Biochemist: The target is 8-oxo-dGTP diphosphatase from Legionella, with this sequence: MGQKGTKNIRVVRPENIEDRPQLTSCIILTFDKRILLQKRPDTWRTYPGYVCCFGGHVEKGELPLNAIRRELQEELGANAAATDLIQLSRYSESITHFKEIIHGFFWHDKYNTITGCYEGEAYYLNHISELNNVPLVMDDVPWLIECSGEKGLLPDNVS

The starting minibinder is: MKYFEERPQTPKSKELIEKFKKLFKKYGYDIEWYLEFFLAMTDEQLEKNLKEFEEADELDNNQ

Predicted complex (target, then binder):
């Protein structure tokens, strides 16, 4: 069941699919049930200190499900099984003028496979209200958290 | 730039897509959201992506 989106998030429907770049984004619940996000280091030129989801581009010949698994392994050393990923939303964002299609997922690291954070810095939320304390690169973090909550995927300690 | 270029479908590609449909139904994925990806893949790409999903499915069945 797709939501309409927000001012800055436009939900994509199958009948509206277009030949656009495809990306992935993922809300991660850690083994110890915290939400894990990527924080841009203070030393980076653009958006230092801003927070976003992990993810990246879908490559030719690759399903979005497999693209996010590859990105999670590269960025976190994580071993996410395809059957443990939950698709939340397919959307575009105003910051890129709605040019890209983003496949949003939820993943709970049930087996504690994350080994580190190899791109950017790990930023952990014990509760979703802590988002009020950080600048966001894009609106997809609160969007995917909302989608996760609507599917009953967030434990009581974070919601 | 063209990100989806539909390839002619063969009996093999149709068979592989039907296997995806069964797995996607089991795990709650709507095939319509992935159809353009499948239609643009070679049989080899379809087989690779299907095998990865089948391996994950097999592990779940053994839990």
């Amino acid at each position: 069941m797709g939501q309409k989106g927000t001012k800055n998030i436009r939900v994509v429907r199958p009948e509206n699919i277009e030949d656009r770049p495809q990306l992935t984004s993922c809300i991660i619940l850690t083994f110890d049930k915290r939400i894990l996000l990527q924080k841009r280091p203070d030393t980076w030129r653009t958006y230092p200190g801003y927070v976003c989801c992990f993810g990246g581009h879908v490559e030719k010949g690759e399903l979005p499900l497999n693209a996010i698994r590859r990105e999670l392994q590269e960025e976190l050393g994580a071993n996410a099984a395809a059957t443990d990923l939950i698709q939340l939303s397919r959307y575009s964002e105003s910051i890129t003028h709605f040019k890209e299609i983003i496949h949003g997922f939820f993943w709970h690291d049930k087996y504690n496979t994350i080994t580190g954070c190899y791109e950017g810095e790990a930023y952990y939320l014990n509760h979703i209200s802590e988002l009020n304390n950080v600048p966001l690169v894009m609106d997809d973090v609160p969007w995917l958290i909302e989608c996760s909550g609507e599917k009953g995927l967030l434990p009581d300690n974070v919601s | 730039m063209k990100y989806f270029e539909e390839r002619p479908q063969t009996p093999k590609s149709k068979e592989l897509i039907e296997k995806f449909k069964k797995l996607f139904k089991k795990y709650g994925y709507d095939i319509e959201w992935y159809l353009e990806f499948f239609l643009a893949m070679t049989d080899e790409q379809l087989e690779k992506n299907l095998k990865e999903f089948e391996e994950a499915d097999e592990l779940d069945n053994n839990q």

Structural biologist: The structures are computer models, and every binding effect is predicted from them rather than measured.

Biochemist: Take methionine in place of both Asn49 and Gln63 on the binder. Asn49 hydrogen-bonds to the target's Asn66 and its Gly61 and Leu63 backbone; Gln63 grazes the target's Tyr111. Is predicted binding diminished?

Structural biologist: Yes, greatly. Met63 rests on Tyr111, while Met49 packs against the target's Glu62, Leu63 and Asn66 without hydrogen bonds. Losing those bonds is the likely cost, though the edits aren't separated.

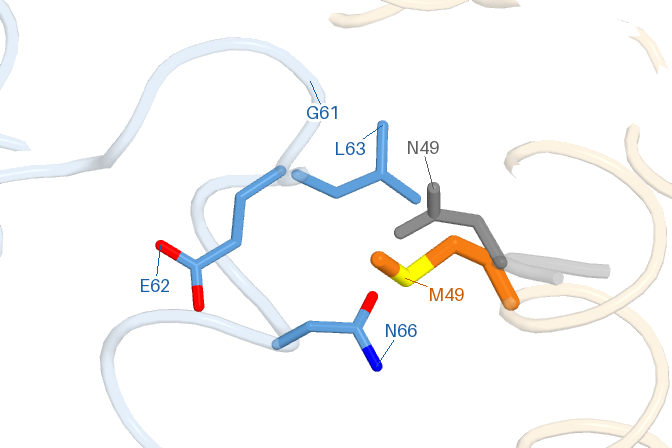
Methionine in place of binder Asn49 near target Gly61, Leu63 and Asn66, with the old side chain gray, the new orange and target residues blue. Only one of the repeated predictions is pictured each time, with dashes for its possible hydrogen bonds; the text goes by what most predictions agree on, which may be fewer bonds.

Biochemist: With serine in place of binder Asp60, which hydrogen-bonds to the target's Thr83 and lies near its Asp84, tell me whether modelled affinity rises or falls.

Structural biologist: It rises sharply, and this variant becomes the parent. Ser60 hydrogen-bonds to the target backbone at Ala82 and Thr83. A small neutral hydroxyl probably fits this helix while removing repulsion from Asp84.

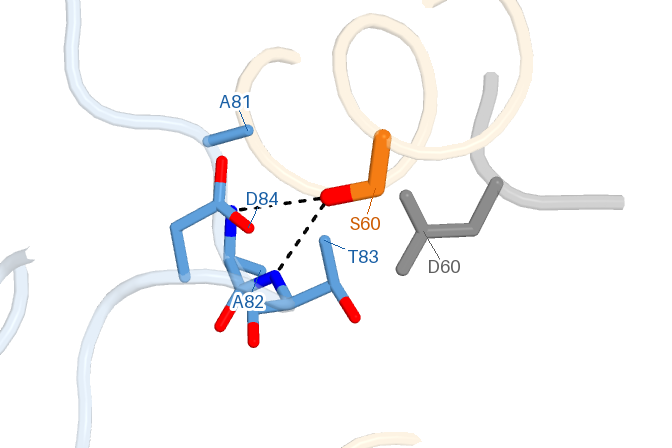
Serine in place of binder Asp60, with target Ala82, Thr83 and Asp84.

Biochemist: Binder Trp33 lies against the target's Gln87, Ser89 and Arg90, with a backbone hydrogen bond to Arg90. Tighter or looser with glutamate in its place?

Structural biologist: Neither, really, in the prediction, so the parent stays. Glu33 only skims the surface, which suggests the large ring is dispensable here.

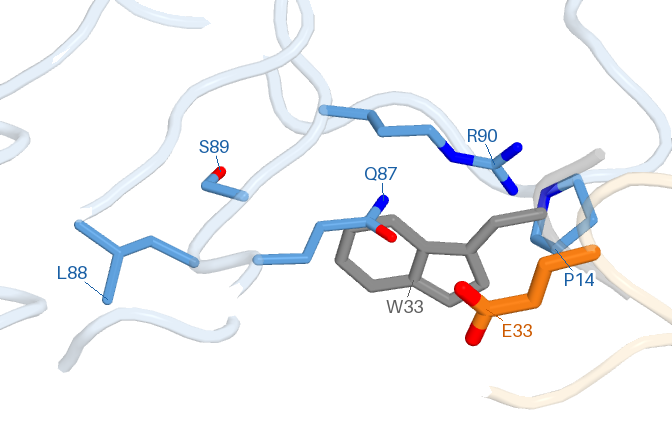
Glutamate in place of binder Trp33, with target Gln87, Ser89 and Arg90.

Biochemist: Is the binder improved by methionine in place of its Tyr3, which packs against the target's Arg20 and Pro21 and bonds through its backbone to Asp19?

Structural biologist: It appears not; predicted binding worsens greatly. Met3 keeps the backbone bond but shifts to the target's Gln22 and Lys60. A flexible chain may substitute poorly for tyrosine along this loop.

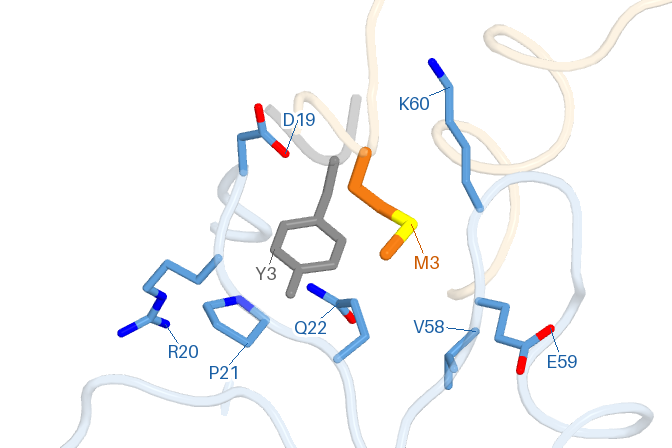
Methionine in place of binder Tyr3, with target Asp19 through Gln22 and Lys60.

Biochemist: And phenylalanine in place of that same Tyr3? Is binding diminished?

Structural biologist: Yes, heavily, in the model. Phe3 also leaves Arg20 and Pro21, settling against the target's Gln22 and Val58 through Lys60. Both replacements lack the hydroxyl, so I infer that it helps position the residue.

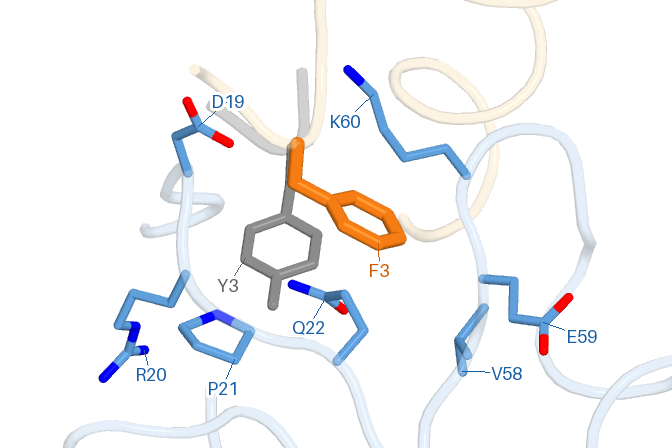
Phenylalanine in place of binder Tyr3, with target Asp19 through Gln22 and Val58 through Lys60.

Biochemist: Consider phenylalanine in place of binder Tyr29, with glutamate in place of Trp33 again. Tyr29 touches the target's Leu65, Leu85 and Gln87 and hydrogen-bonds to its Ala82 and Leu85 backbone. Does affinity rise or fall?

Structural biologist: Predicted affinity falls steeply. Phe29 keeps the packing without the hydrogen bonds, and Glu33 bonds to the target's Gln87 and Arg90. Glutamate alone is tolerated, so either the missing hydroxyl or the combination may be responsible.

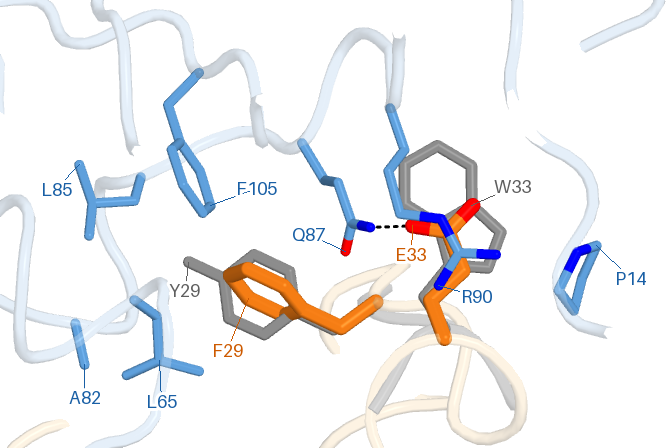
Phenylalanine in place of binder Tyr29 and glutamate in place of Trp33, with target Ala82, Leu85, Gln87 and Arg90.

Biochemist: Tighter or looser after asparagine in place of binder Trp33, by the target's Arg90, and histidine in place of Asn49, by its Gly61, Leu63 and Asn66?

Structural biologist: Much looser, as modelled. Asn33 holds only Arg90. His49 still bonds to Gly61 and Asn66 but loses the bond to Leu63's backbone. Perhaps a ring cannot match the small amide's geometry, though either edit could contribute.

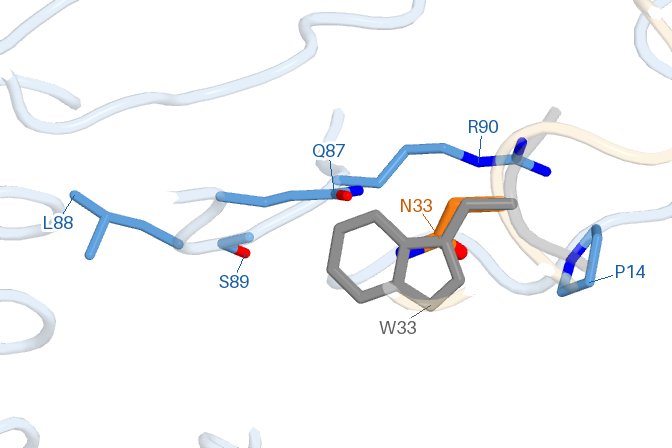
Asparagine in place of binder Trp33, with target Gln87, Ser89 and Arg90.

Biochemist: Is the binder improved by histidine in place of its Phe20 and alanine in place of its Ser60? Phe20 touches the target's Leu63; Ser60 bonds to its Ala82 and Thr83.

Structural biologist: It appears not; computed binding is far weaker. His20 makes no lasting contact, and Ala60 has no hydroxyl for those bonds. Either loss could matter.

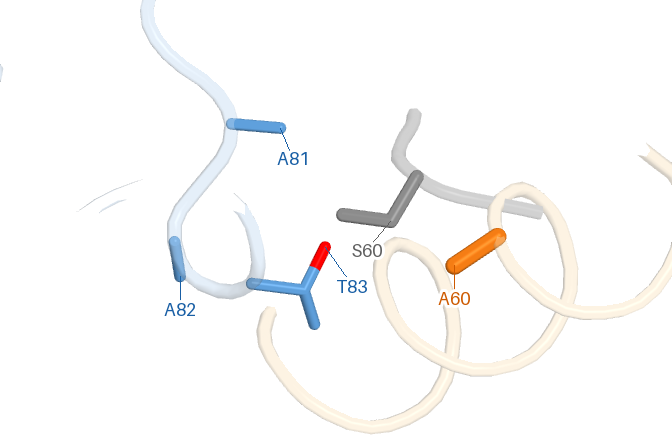
Alanine in place of binder Ser60, with target Ala82 and Thr83.

Biochemist: Take serine in place of binder Lys2, which grazes the target's Asp19, and leucine in place of Phe38, which touches its Leu63. Is binding diminished?

Structural biologist: No; it is predicted to be enhanced, and this becomes the parent. Ser2 hydrogen-bonds to Asp19, and Leu38 keeps the Leu63 contact. Binder Tyr3 also gains a bond to the target's Val58 backbone. A better seated N-terminus may explain the gain, but neither edit can claim it alone.

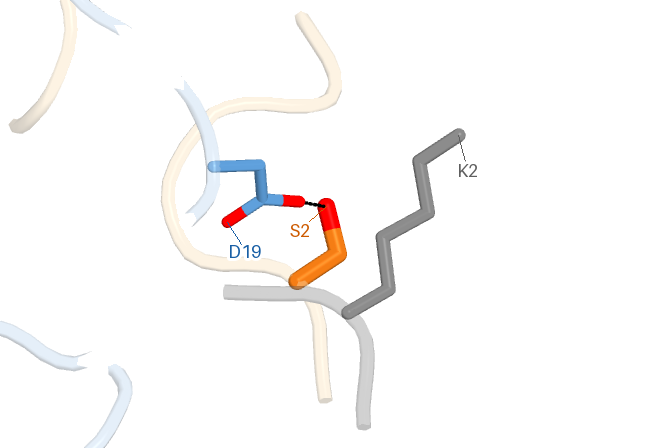
Serine in place of binder Lys2, with target Asp19.

Biochemist: Binder Tyr27 packs against the target's Ala82 and Thr83, and binder Met41 against its Gly61, Glu62 and Leu63. Is affinity gained or lost with histidine in place of Tyr27 and arginine in place of Met41?

Structural biologist: The model has it losing a great deal. His27 retains only Thr83 and Arg41 only Gly61, while binder Asn49 loses its Gly61 bond. More polar side chains probably cover these patches poorly, though I cannot divide the blame.

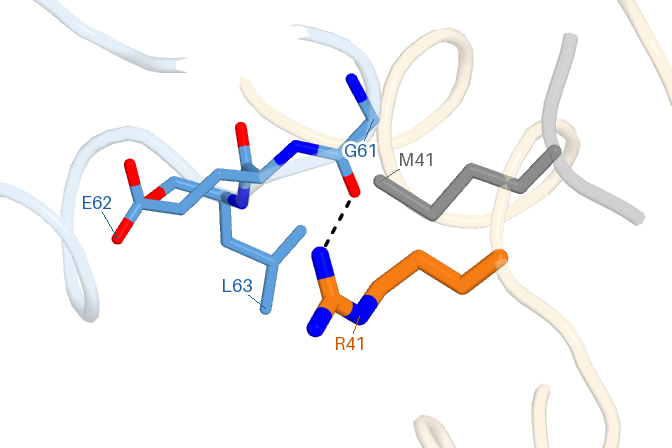
Arginine in place of binder Met41, with target Gly61, Glu62 and Leu63.

Biochemist: Tighter or looser after arginine in place of binder Gln63, which rests on the target's Tyr111?

Structural biologist: Neither, by prediction, and the parent stands. Arg63 rests there too; this terminal position seems undemanding.

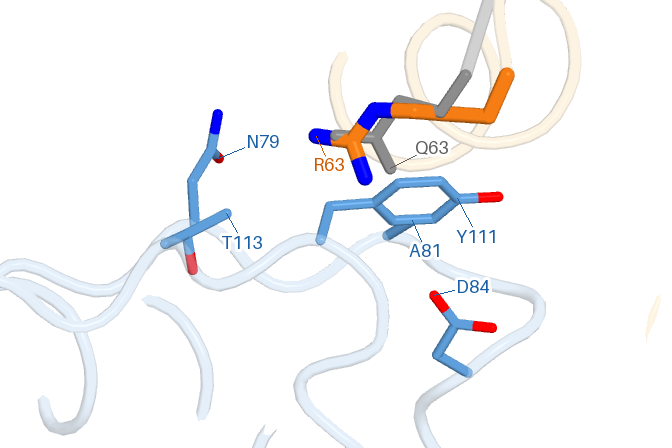
Arginine in place of binder Gln63, with target Asp84 and Tyr111.

Biochemist: Is the binder improved by isoleucine in place of its Phe53, which packs against the target's Leu65?

Structural biologist: It appears not; modelled binding worsens. Ile53 still touches Leu65, but binder Ala56 loses its packing and backbone bond with the target's Ala82. The smaller, branched side chain may seat this helix less well.

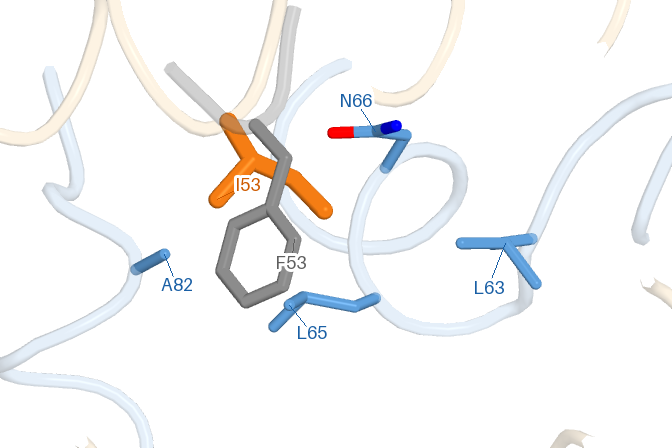
Isoleucine in place of binder Phe53, with target Leu65 and Ala82.

Biochemist: Binder Glu52 only brushes the target's Asn66 and Arg69. Is binding diminished with glycine in its place?

Structural biologist: Yes, the prediction is weaker. Gly52 hardly contacts the target either, so direct contacts explain little. Glycine may loosen the helix, and binder Ala56 again loses its bond to the target's Ala82.

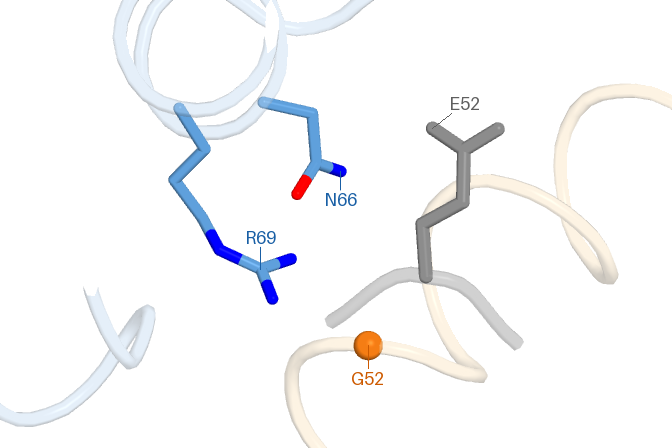
Glycine in place of binder Glu52, with target Asn66 and Arg69.

Biochemist: Consider alanine in place of binder Phe4 and glutamate in place of Asp57. Phe4 covers the target's Ile17, Glu18, Asp19 and Gln22; Asp57 grazes its Ala82. Does the variant gain or lose affinity?

Structural biologist: It is expected to lose heavily. Glu57 remains marginal, Ala4 scarcely reaches Glu18, and binder Tyr3 loses its bonds to the target's Asp19 and Val58. I suspect the ring anchors the N-terminus, though that edit isn't isolated.

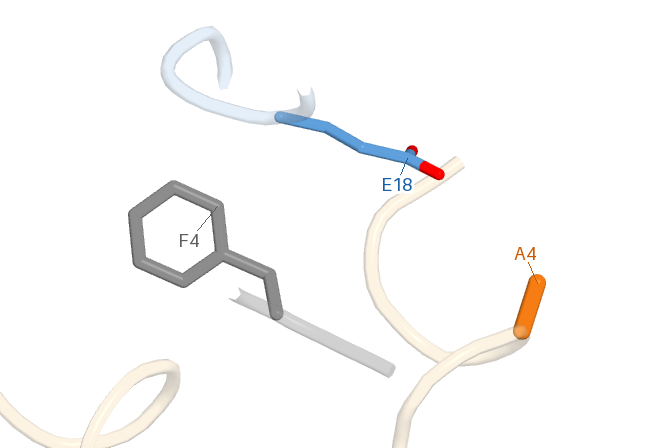
Alanine in place of binder Phe4 near target Glu18, with the old binder laid onto the new pose.

Biochemist: Tighter or looser after phenylalanine in place of binder Tyr29, bonded to the target's Ala82 and Leu85, and glutamate in place of Gln45, which touches its Gly61?

Structural biologist: Neither, really, as computed; the parent is kept. Glu45 still touches Gly61, and Phe29 packs against the target's Leu65, Leu85 and Gln87. The hydroxyl seems expendable here, so the earlier loss alongside Glu33 may depend on that pairing or that parent.

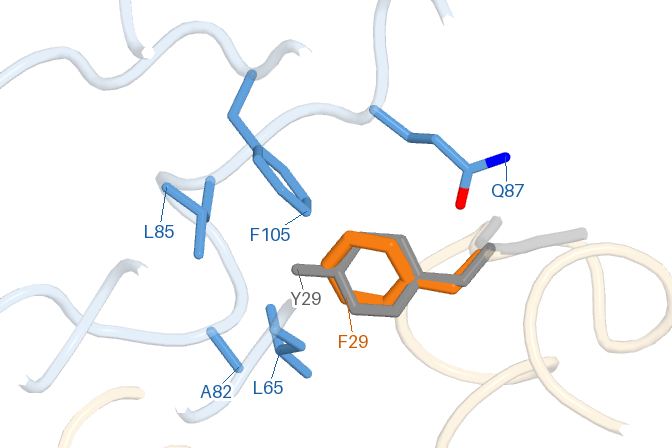
Phenylalanine in place of binder Tyr29, with target Leu65, Ala82, Leu85 and Gln87.

Biochemist: Is the binder improved by phenylalanine in place of Tyr29 again, with tryptophan in place of its Leu59, which touches the target's Asn79 and Ala81?

Structural biologist: It appears not; predicted binding declines. Phe29 packs as before, and Trp59 additionally reaches the target's Tyr111 and Thr113. However, binder Ala56 and Ser60 lose their bonds to the target backbone. The bulky ring may displace the helix end, though Phe29 could share the blame.

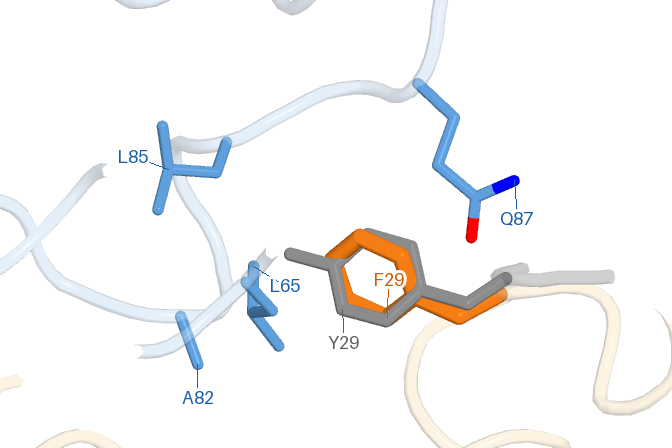
Phenylalanine in place of binder Tyr29, with target Leu65, Ala82, Leu85 and Gln87.

Biochemist: Is binding diminished with just arginine in place of that Leu59?

Structural biologist: Yes, in the model. Arg59 gives up the packing against Asn79 and Ala81 and approaches the target's Arg69, which probably repels it. Both variants suggest this spot suits a moderately sized, uncharged side chain.

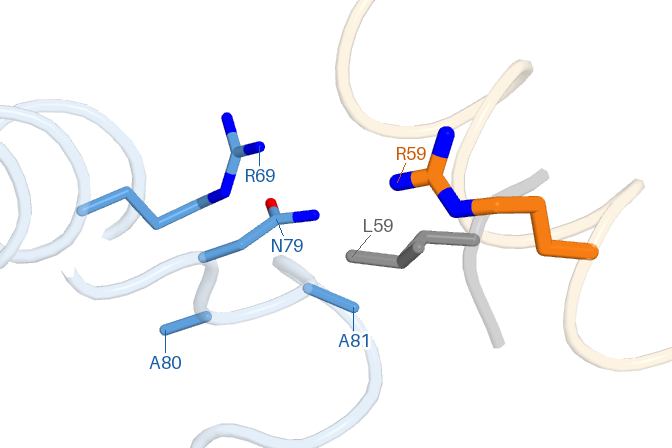
Arginine in place of binder Leu59, with target Arg69, Asn79 and Ala81.

Biochemist: Which design comes out best?

Structural biologist: The one with serine in place of Lys2, leucine in place of Phe38 and serine in place of Asp60. Its modelled interface is confident, and it is predicted to bind far better than the start: MSYFEERPQTPKSKELIEKFKKLFKKYGYDIEWYLEFLLAMTDEQLEKNLKEFEEADELSNNQ

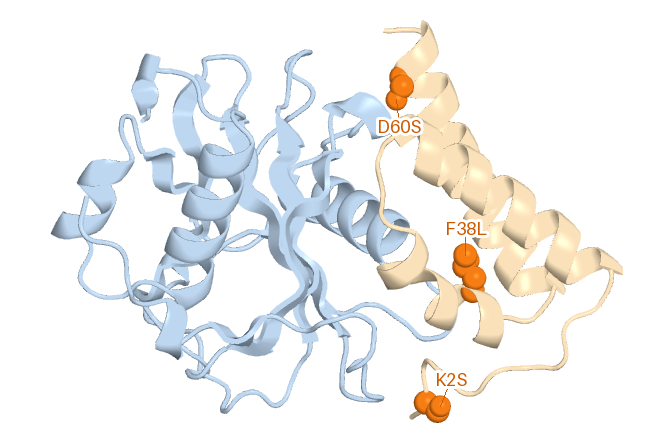
The final complex, target pale blue and binder pale orange, with side chains that differ from the start as orange spheres.

Biochemist: What does this target want from a binder?

Structural biologist: The predictions favor nonpolar packing around the target's Leu63 and Leu65, supplied by binder Phe20, Tyr29, Tyr34, Phe37, Leu38, Met41 and Phe53. They also favor small polar side chains that reach the target's backbone: binder Asn49 at Gly61 and Leu63, and binder Ser60 at Ala82 and Thr83. Against the target's stretch from Ile17 to Gln22, they favor tyrosine specifically at binder position 3, probably with a ring at 4 and serine at 2. Binder positions 33 and 63 look more permissive, although tolerated edits may not combine safely.

They disfavor an acid near the target's Asp84, a positive charge near its Arg69, glycine at binder position 52, and probably extra bulk at 49 or 59, where a larger side chain comes with lost hydrogen bonds.